# Fitting an antibody to a DUF1292 domain-containing protein

This site asks a binder to cover hydrophobic side chains on helices and strands while accommodating the charged and polar loops beside them. Burying nonpolar surface is generally favorable, but a polar group stripped of water needs a new partner. The target is a DUF1292 domain-containing protein from the Terrabacteria group, and the binder is an antibody Fv. All structures and binding outcomes here are computed, not measured.

Target sequence: MKKEYDVVVLEDGLEYAVIDEITKNGNTYVYLVNVQDEEDFCIRKVVENDTEKFLVGLSSNEEFDEALLYFVNKNNYNLA

Starting design: VH: EVQLVESGGGLVQPGGSLRLSCAASGFKSGFYYLHWVRQAPGKGLEWVAEFLPYLDIPYYADSVKGRFTISADTSKNTAYLQMNSLRAEDTAVYYCARQALPGGIVGLYIRLDYWGQGTLVTVSS VL: DIQMTQSPSSLSASVGDRVTITCRASQSIDDYLAWYQQKPGKAPKLLIYSADYLESGVPSRFSGSRSGTDFTLTISSLQPEDFATYYCQQSDNLPWTFGQGTKVEIK

In silico complex, binder last:
């Protein structure tokens, strides 16, 4: 069965599928893949205020590497 | 125009060492897994190892763990497979193959979409 | 480790025949299965991924399907260039494992 993914539009006007989500150390990250180019991906952080959730860019290469590692570890070993 | 080129195969005695190279070109990004898959003469395919160059994370099949080591020169998009303590059963054609990272890491896109031509390793007295 | 069992080990068929190769996983692997074609002296070539997605540039006569842990590669009308060995491969858990292969011979 093919999975259906939620789709978001980012500031570049392009549509991205929300492939995965992980919460680690108080931060929630989403793994996004361009619906028209499977090699075009990004990671965003979920930020909430009292009324809205929205996606923001990561603050550094170190945060990106850390978030990417979370997703890799989650999926690489099929961890229980 | 994506290409993978293996090199470094040859004849080596049991207990010897050999280093294979896998040179990648034409990739859109540095976000991919590189896999080594081997095939003994007249036999099927056997997965050997994977490597994520961006994070420097390897994983090895039990049959080679402790004897084989992956490294990379990220400036050249080249990975290396250092093979030590070689045995006769390591005789095979060794292929490197790509798994694109984006959708392939977390979903339905997992596949080895590009393969090199292979390099023959013969371990014999 | 997840064992992938292919059948048949070999088959002979005529040009134009419908050919079916099956692969059974020893446990659930969802749709994390790919099919590869390998011609003598050549590297494997990806045909199908995610059980039934056709790789770009692969002829439409190739198709894949899944029923539980049973997976099928179908060639709707066998061509002379389809003489090859076919492998299934699961990517659900490390170590990745391949089926033992199915050799297709053209009569």
């Amino acid at each position: 069965m093919k999975k259906e993914y939620d789709v978001v539009v980012l500031e570049d006007g392009l549509e991205y599928a929300v492939i995965d989500e992980i919460t680690k150390n108080g931060n929630t990250y989403v793994y996004l893949v361009n619906v028209q180019d499977e090699e075009d991906f990004c990671i965003r952080k979920v930020v909430e205020n009292d009324t809205e959730k929205f996606l923001v860019g990561l603050s550094s290469n170190e945060e990106f590497d850390e978030a990417l590692l979370y997703f890799v570890n989650k999926n690489n070993y099929n961890l229980a | 125009e994506v290409q993978l080129v293996e090199s470094g195969g040859g004849l080596v005695q049991p207990g010897g060492s050999l280093r294979l190279s896998c040179a990648a070109s034409g990739f859109k990004s540095g976000f991919y897994y590189l896999h080594w898959v081997r095939q003994a003469p007249g036999k099927g395919l056997e997965w050997v190892a994977e490597f994520l160059p961006y994070l420097d994370i390897p994983y090895y099949a039990d049959s080679v763990k402790g004897r084989f080591t992956i490294s990379a020169d990220t400036s050249k998009n080249t990975a290396y497979l250092q093979m030590n303590s070689l045995r006769a059963e390591d005789t095979a054609v060794y292929y490197c193959a790509r798994q694109a990272l984006p959708g392939g890491i977390v979903g339905l896109y997992i596949r080895l979409d590009y393969w090199g031509q292979g390099t023959l390793v013969t371990v014999s007295s | 480790d997840i064992q992938m069992t292919q059948s048949p080990s070999s088959l002979s068929a005529s040009v134009g025949d419908r050919v079916t190769i099956t692969c059974r996983a020893s446990q659930s692997i969802d749709d994390y299965l790919a099919w590869y074609q390998q011609k003598p002296g050549k590297a494997p070539k990806l045909l199908i991924y995610s059980a039934d997605y056709l790789e770009s540039g692969v002829p439409s006569r190739f198709s894949g399907s899944r029923s539980g842990t049973d997976f099928t590669l179908t060639i709707s009308s066998l061509q002379p260039e389809d003489f090859a060995t076919y492998y299934c491969q699961q990517s659900d858990n490390l170590p990745w494992t391949f089926g033992q292969g199915t050799k297709v011979e053209i009569k």

Binder residues are marked HC for heavy chain or LC for light chain, and unmarked residues belong to the target. Numbering runs sequentially along each chain, not by an antibody scheme. The starting design is the first running best.

## Trial 1: HC F31Y

I'd call HC F31Y a heavy loser for predicted binding. In CDR-H1, the phenylalanine rests against the target's F41, F64 and L68, and tyrosine keeps the same neighbors. The contacts alone don't explain the drop, though I suspect a hydroxyl is costly to bury in such a nonpolar patch.

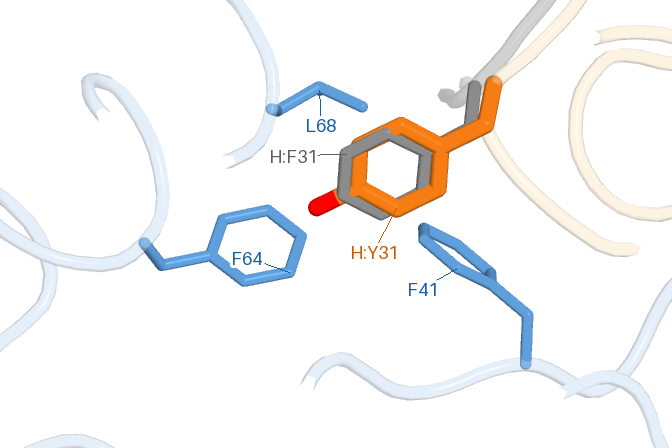
HC F31Y beside F41, F64 and L68, with the old side chain gray, the new one orange and target residues blue. Only one of the repeated predictions is pictured each time, with dashes for its possible hydrogen bonds; some don't hold up in repeat predictions, and the text doesn't count them.

## Trial 2: HC L55D and LC D31W

If HC L55D and LC D31W are engineered in, the target is predicted to find the binder a much looser partner. The CDR-H2 leucine lies against L68 and L69, while the CDR-L1 aspartate only grazes M1 and K2. The variant cannot be placed reliably on the target. A charge facing leucines is a plausible cause, but the bulky tryptophan could also contribute.

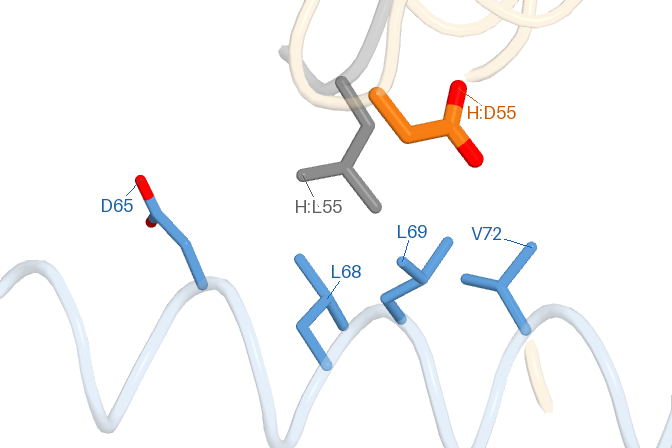
HC L55D near D65, L68, L69 and V72, with the variant laid onto the earlier design's pose.

## Trial 3: HC I105R

For HC I105R, the model expects binding to fall sharply. This CDR-H3 isoleucine sits against Y31 and V72, and with arginine no convincing complex emerges. A long, charged side chain is probably a poor substitute for compact hydrocarbon here.

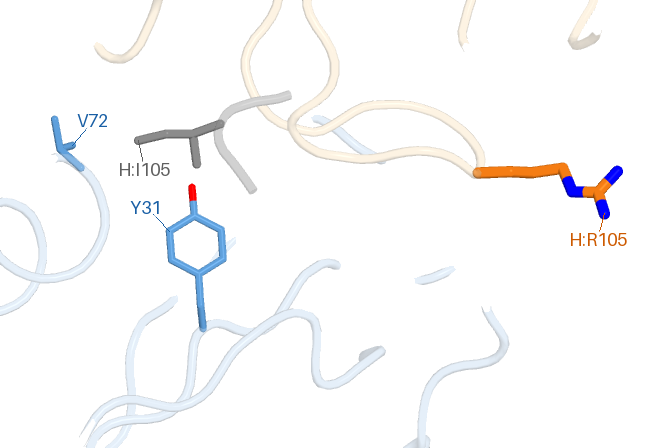
HC I105R near Y31 and V72, with the variant superimposed on the earlier design's pose.

## Trial 4: HC I57V and LC D92G

My comment on HC I57V with LC D92G: the pair seems to help predicted binding. In CDR-H2, the isoleucine only brushes L69 and V72, whereas valine settles against L69. In CDR-L3, the aspartate has no lasting partner, whereas glycine hydrogen-bonds through its backbone to N78, including that residue's main chain. Elsewhere, HC Y33 meets V72, HC L55 reaches D65 and HC Y59 hydrogen-bonds to N73.

Glycine may let the loop approach more closely, but I can't divide the credit. Both mutations enter the running best.

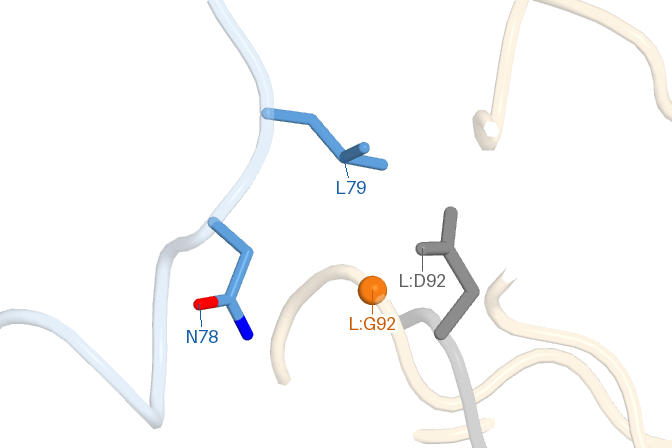
LC D92G beside the target's N78 and L79.

## Trial 5: HC L55F

Relative to the running best, HC L55F makes a poorer predicted binder. The ring touches D65, L68 and L69 just as leucine does, but HC Y33 leaves V72, HC Y54 leaves F64 and HC E50 loses its hydrogen bond to N76. I infer that shape matters here as well as hydrophobicity, with the ring unsettling its neighbors.

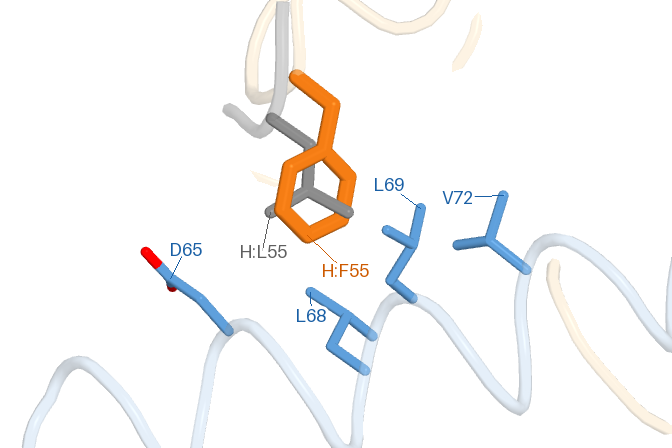
HC L55F among the target's D65, L68, L69 and V72.

## Trial 6: HC F31Y and LC Y32K

Modelled binding with HC F31Y and LC Y32K trails far behind that of the running best. The new HC tyrosine keeps F41 and F64 but loses L68. In CDR-L1, lysine retains L79 but gives up the old ring's contact with N78. Hydrogen bonds to N73 and N76 also disappear. HC F31Y is already damaging alone, so the lysine's share is unknown.

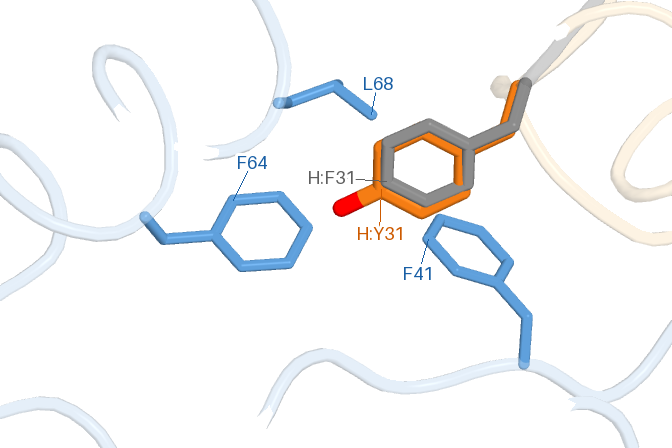
HC F31Y with the target's F41, F64 and L68.

## Trial 7: HC G104S

I'd call HC G104S a winner for predicted binding, and it joins the running best. Neither glycine nor serine holds a steady contact from this CDR-H3 position, so the effect looks indirect. HC Y32 gains a hydrogen bond to E39, HC L101 meets E38 and HC V106 meets F71. Serine allows fewer backbone conformations and may bias the loop toward a useful shape.

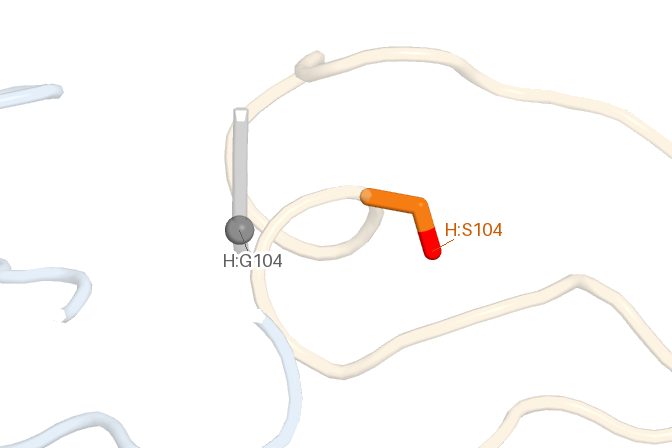
HC G104S, with the old binder laid onto the new pose and no target residue close enough to draw.

## Trial 8: HC L55I and HC L108W

With HC L55I and HC L108W built in, the target is expected to find a far looser partner. HC L55 covers D65, L68 and L69, while HC L108 in CDR-H3 lies against Y5 and I19. The variant has no dependable bound arrangement. Both mutations remain hydrophobic, so isoleucine's branching near the backbone or tryptophan's bulk may be at fault.

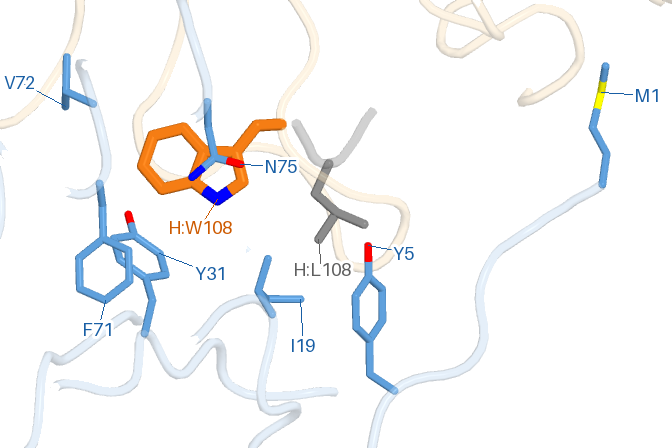
HC L108W amid target residues including Y5, I19, Y31 and F71.

## Trial 9: HC I105R

For HC I105R on the current running best, the model expects binding to fall steeply. Isoleucine here contacts Y31 and L68, whereas arginine merely skims D20, N75 and N78. Salt bridges form from HC K28 to D37 and HC R98 to E39, but HC Y32 loses E39 and HC V106 loses F71. As in trial 3, the position appears to need nonpolar packing.

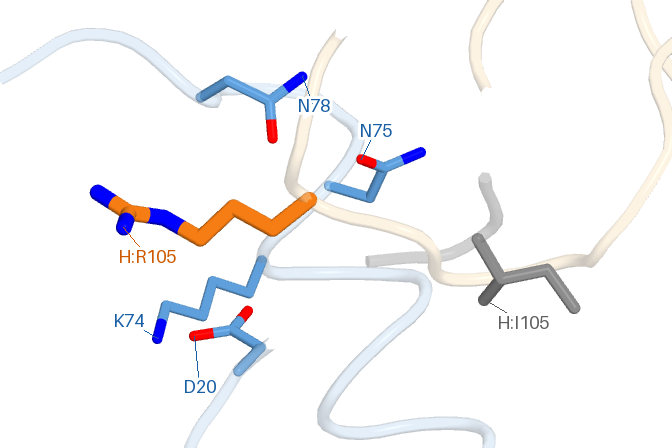
HC I105R near D20, K74, N75 and N78, with the old binder laid onto the new pose.

## Trial 10: HC L55Y

My note on HC L55Y: it seems to hurt computed binding badly. Leucine's seat on D65, L68 and L69 gives way to a complex too uncertain to interpret. Taken with the phenylalanine result, this suggests that rings fit poorly here and that a hydroxyl adds a further cost.

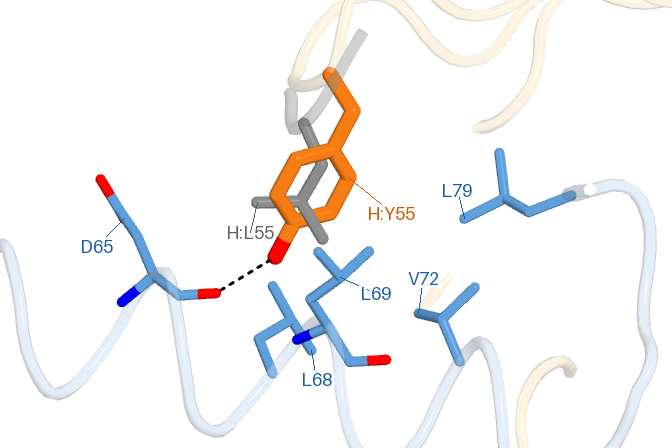
HC L55Y with the target's D65, L68, L69, V72 and L79.

## Trial 11: HC Y54K

Compared with the running best, HC Y54K gives a much poorer predicted binder. The CDR-H2 tyrosine spans F64, D65 and L68 and hydrogen-bonds to D65. Lysine keeps F64 and forms a salt bridge with D65, but loses L68. Elsewhere, salt bridges to E38 and E39 appear, while HC Y32 releases E39 and LC L94 releases N76. Charge pairing apparently cannot replace the ring's broad face.

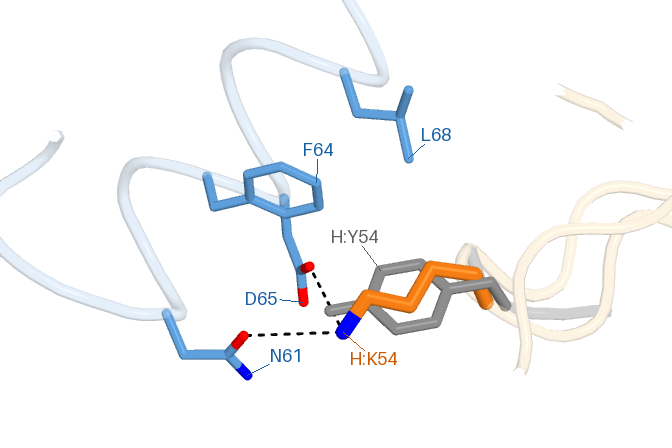
HC Y54K beside the target's N61, F64, D65 and L68.

## Trial 12: HC Y32D

Predicted binding by the HC Y32D variant falls far short of the running best. This CDR-H1 tyrosine hydrogen-bonds to E39, and the variant finds no trustworthy placement. Aspartate shortens the reach and brings negative charge toward an acidic loop, either of which could hurt.

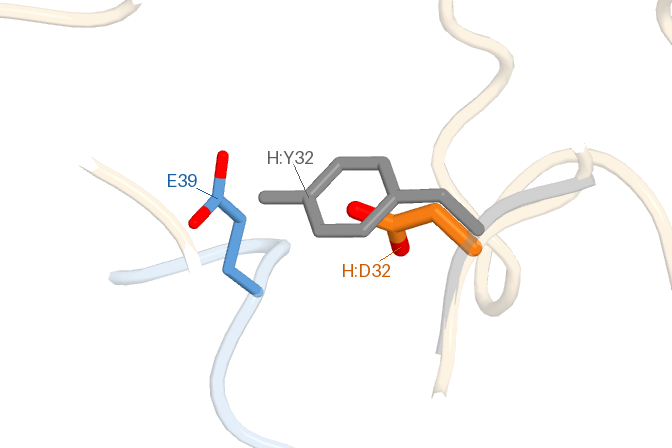
HC Y32D with the target's E39.

## Trial 13: HC Y32F

I'd call HC Y32F a loser by a wide margin for modelled binding. Removing only the hydroxyl eliminates the hydrogen bond to E39 and leaves the ring without a stable target contact. In this design the hydroxyl seems important, so repulsion need not be the whole explanation for aspartate.

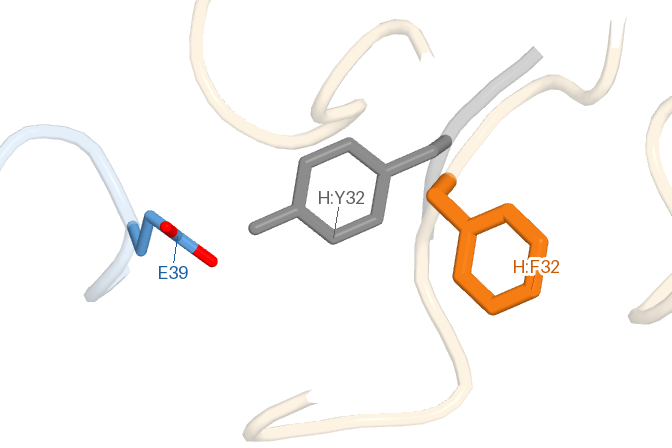
HC Y32F with the target's E39.

## Trial 14: HC L108F and HC I110V

If HC L108F and HC I110V go into CDR-H3, the target is predicted to find a looser partner. Phenylalanine keeps leucine's contact with I19 but trades Y5 for M1, and valine loses isoleucine's faint touch on L79. HC L101 shifts from E38 and E39 to L68, and E39 exchanges its bond to HC Y32 for a salt bridge with HC R98. These mixed changes single out neither mutation.

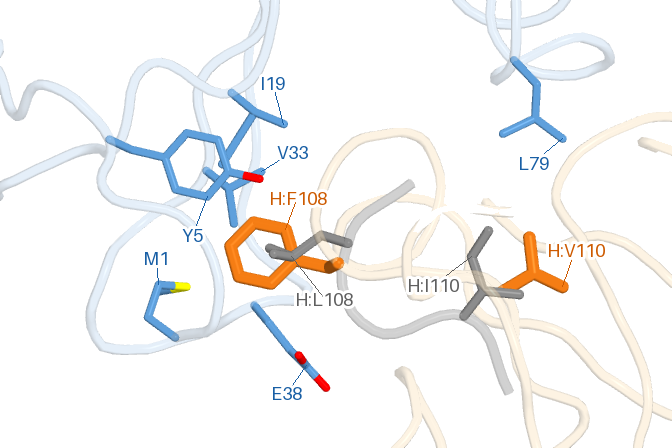
HC L108F and HC I110V with target residues including M1, Y5, I19 and L79.

## Trial 15: HC G103L

For HC G103L, the model expects binding to rise, and the mutation is carried forward. The CDR-H3 glycine hardly reaches Y31 and V33. Leucine nestles against M1, I19 and E38 and makes a main-chain hydrogen bond with E38, plausibly filling unused space. HC I105 also gains F71, HC A100 meets E39 and HC Y59 bonds to Y77.

HC L101 loses E38 and E39, and the bond from HC Y32 to E39 disappears, so that bond's value seems to depend on context.

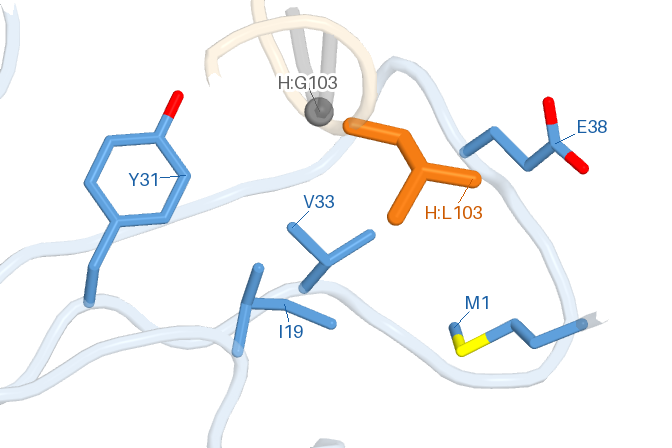
HC G103L among the target's M1, I19, Y31, V33 and E38.

## Trial 16: HC L103N and LC L94R

My comment on HC L103N with LC L94R: together they seem to hurt predicted binding severely. Asparagine still touches and hydrogen-bonds to E38 but abandons M1 and I19. In CDR-L3, arginine maintains hydrogen bonding to N76 but lacks leucine's packing against N76 and Y77. HC L108 also loses K2, and HC Y109 loses K3. Lost nonpolar contact at either mutated site could explain the result.

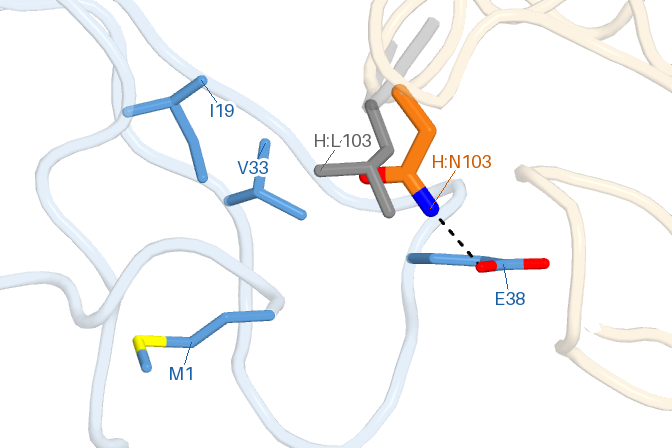
HC L103N with the target's M1, I19, V33 and E38.

## Trial 17: HC R98D

Relative to the running best, HC R98D makes a far poorer binder in the prediction. This arginine at the base of CDR-H3 only grazes E39, and the variant yields no reliable complex. So slight a contact doesn't explain the loss. Reversing the charge may repel the acidic loop or disturb CDR-H3 itself.

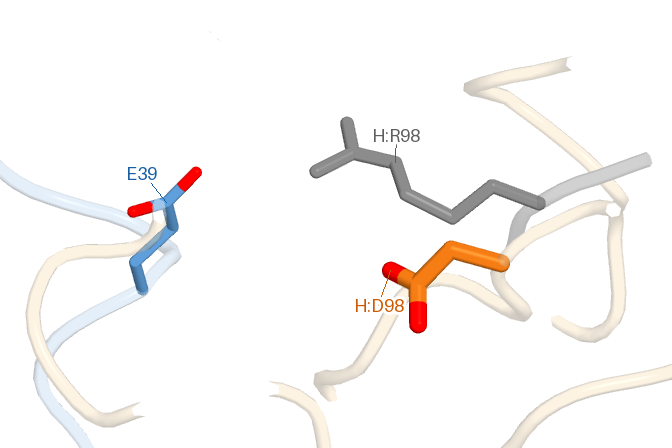
HC R98D with the target's E39.

## Trial 18: HC Y109Q and LC G92D

Computed binding with HC Y109Q and LC G92D lags far behind the running best. The CDR-H3 tyrosine lies against K2 and Y5, hydrogen-bonding to Y5 and the backbone of K2 and K3, while LC G92 bonds to N78. The variant's placement is unresolved. Removing the ring and restoring the aspartate may weaken the hold on both ends of the target chain, but their effects can't be separated.

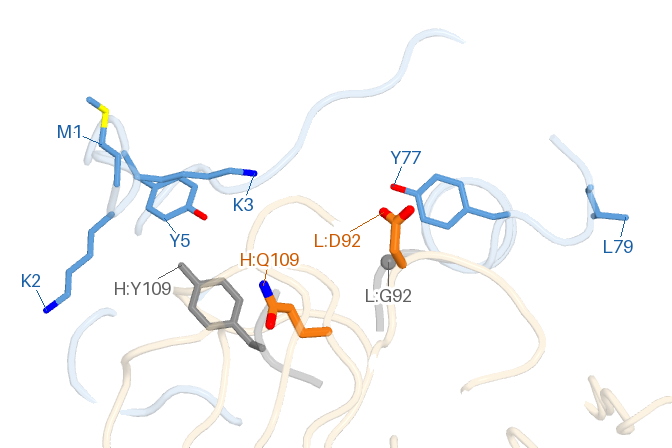
HC Y109Q and LC G92D with the target's M1, K2, K3, Y5, Y77 and L79.

## The final design and what the target wants

The overall best is the design from trial 15, carrying HC I57V, HC G103L, HC G104S and LC D92G. It is predicted to bind far better than the start, with a confidently modelled interface.

Final design: VH: EVQLVESGGGLVQPGGSLRLSCAASGFKSGFYYLHWVRQAPGKGLEWVAEFLPYLDVPYYADSVKGRFTISADTSKNTAYLQMNSLRAEDTAVYYCARQALPLSIVGLYIRLDYWGQGTLVTVSS VL: DIQMTQSPSSLSASVGDRVTITCRASQSIDDYLAWYQQKPGKAPKLLIYSADYLESGVPSRFSGSRSGTDFTLTISSLQPEDFATYYCQQSGNLPWTFGQGTKVEIK

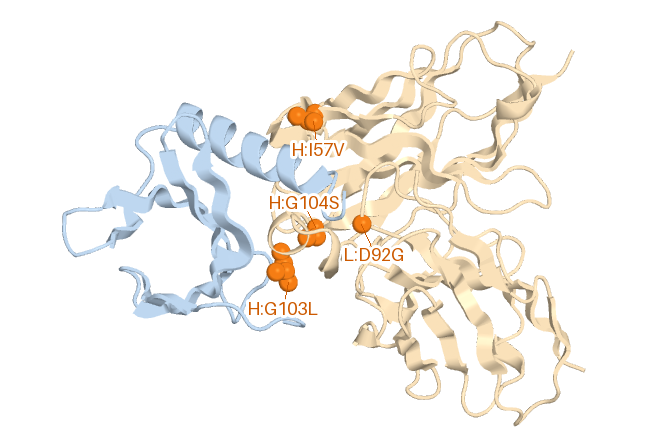
The final complex, with the target pale blue, the binder pale orange and side chains that differ from the start as orange spheres.

The predictions favor a closely fitted hydrophobic center: phenylalanine at HC 31 against F41, F64 and L68, tyrosine at HC 54 across F64, D65 and L68, and leucine at HC 55 against L68 and L69. In CDR-H3 they favor aliphatic side chains, with HC I105 on Y31, F71 and V72 and HC L103 reaching M1 and I19. Serine at HC 104 appears to help indirectly.

Around that center, the favored design meets the acidic loop with HC K28 and HC R111, keeps HC Y32 and HC R98, and pairs K2 with LC D31 and LC D52. HC Y109 holds the target's N-terminal segment, while LC Y32, LC G92 and LC L94 hold the C-terminal one, although these positions are tested only in paired mutations.

The predictions disfavor added charge or hydroxyls in the nonpolar center, rings at HC 55, and new acidic residues near E39. A new salt bridge is not expected to repay the loss of well-fitted packing here.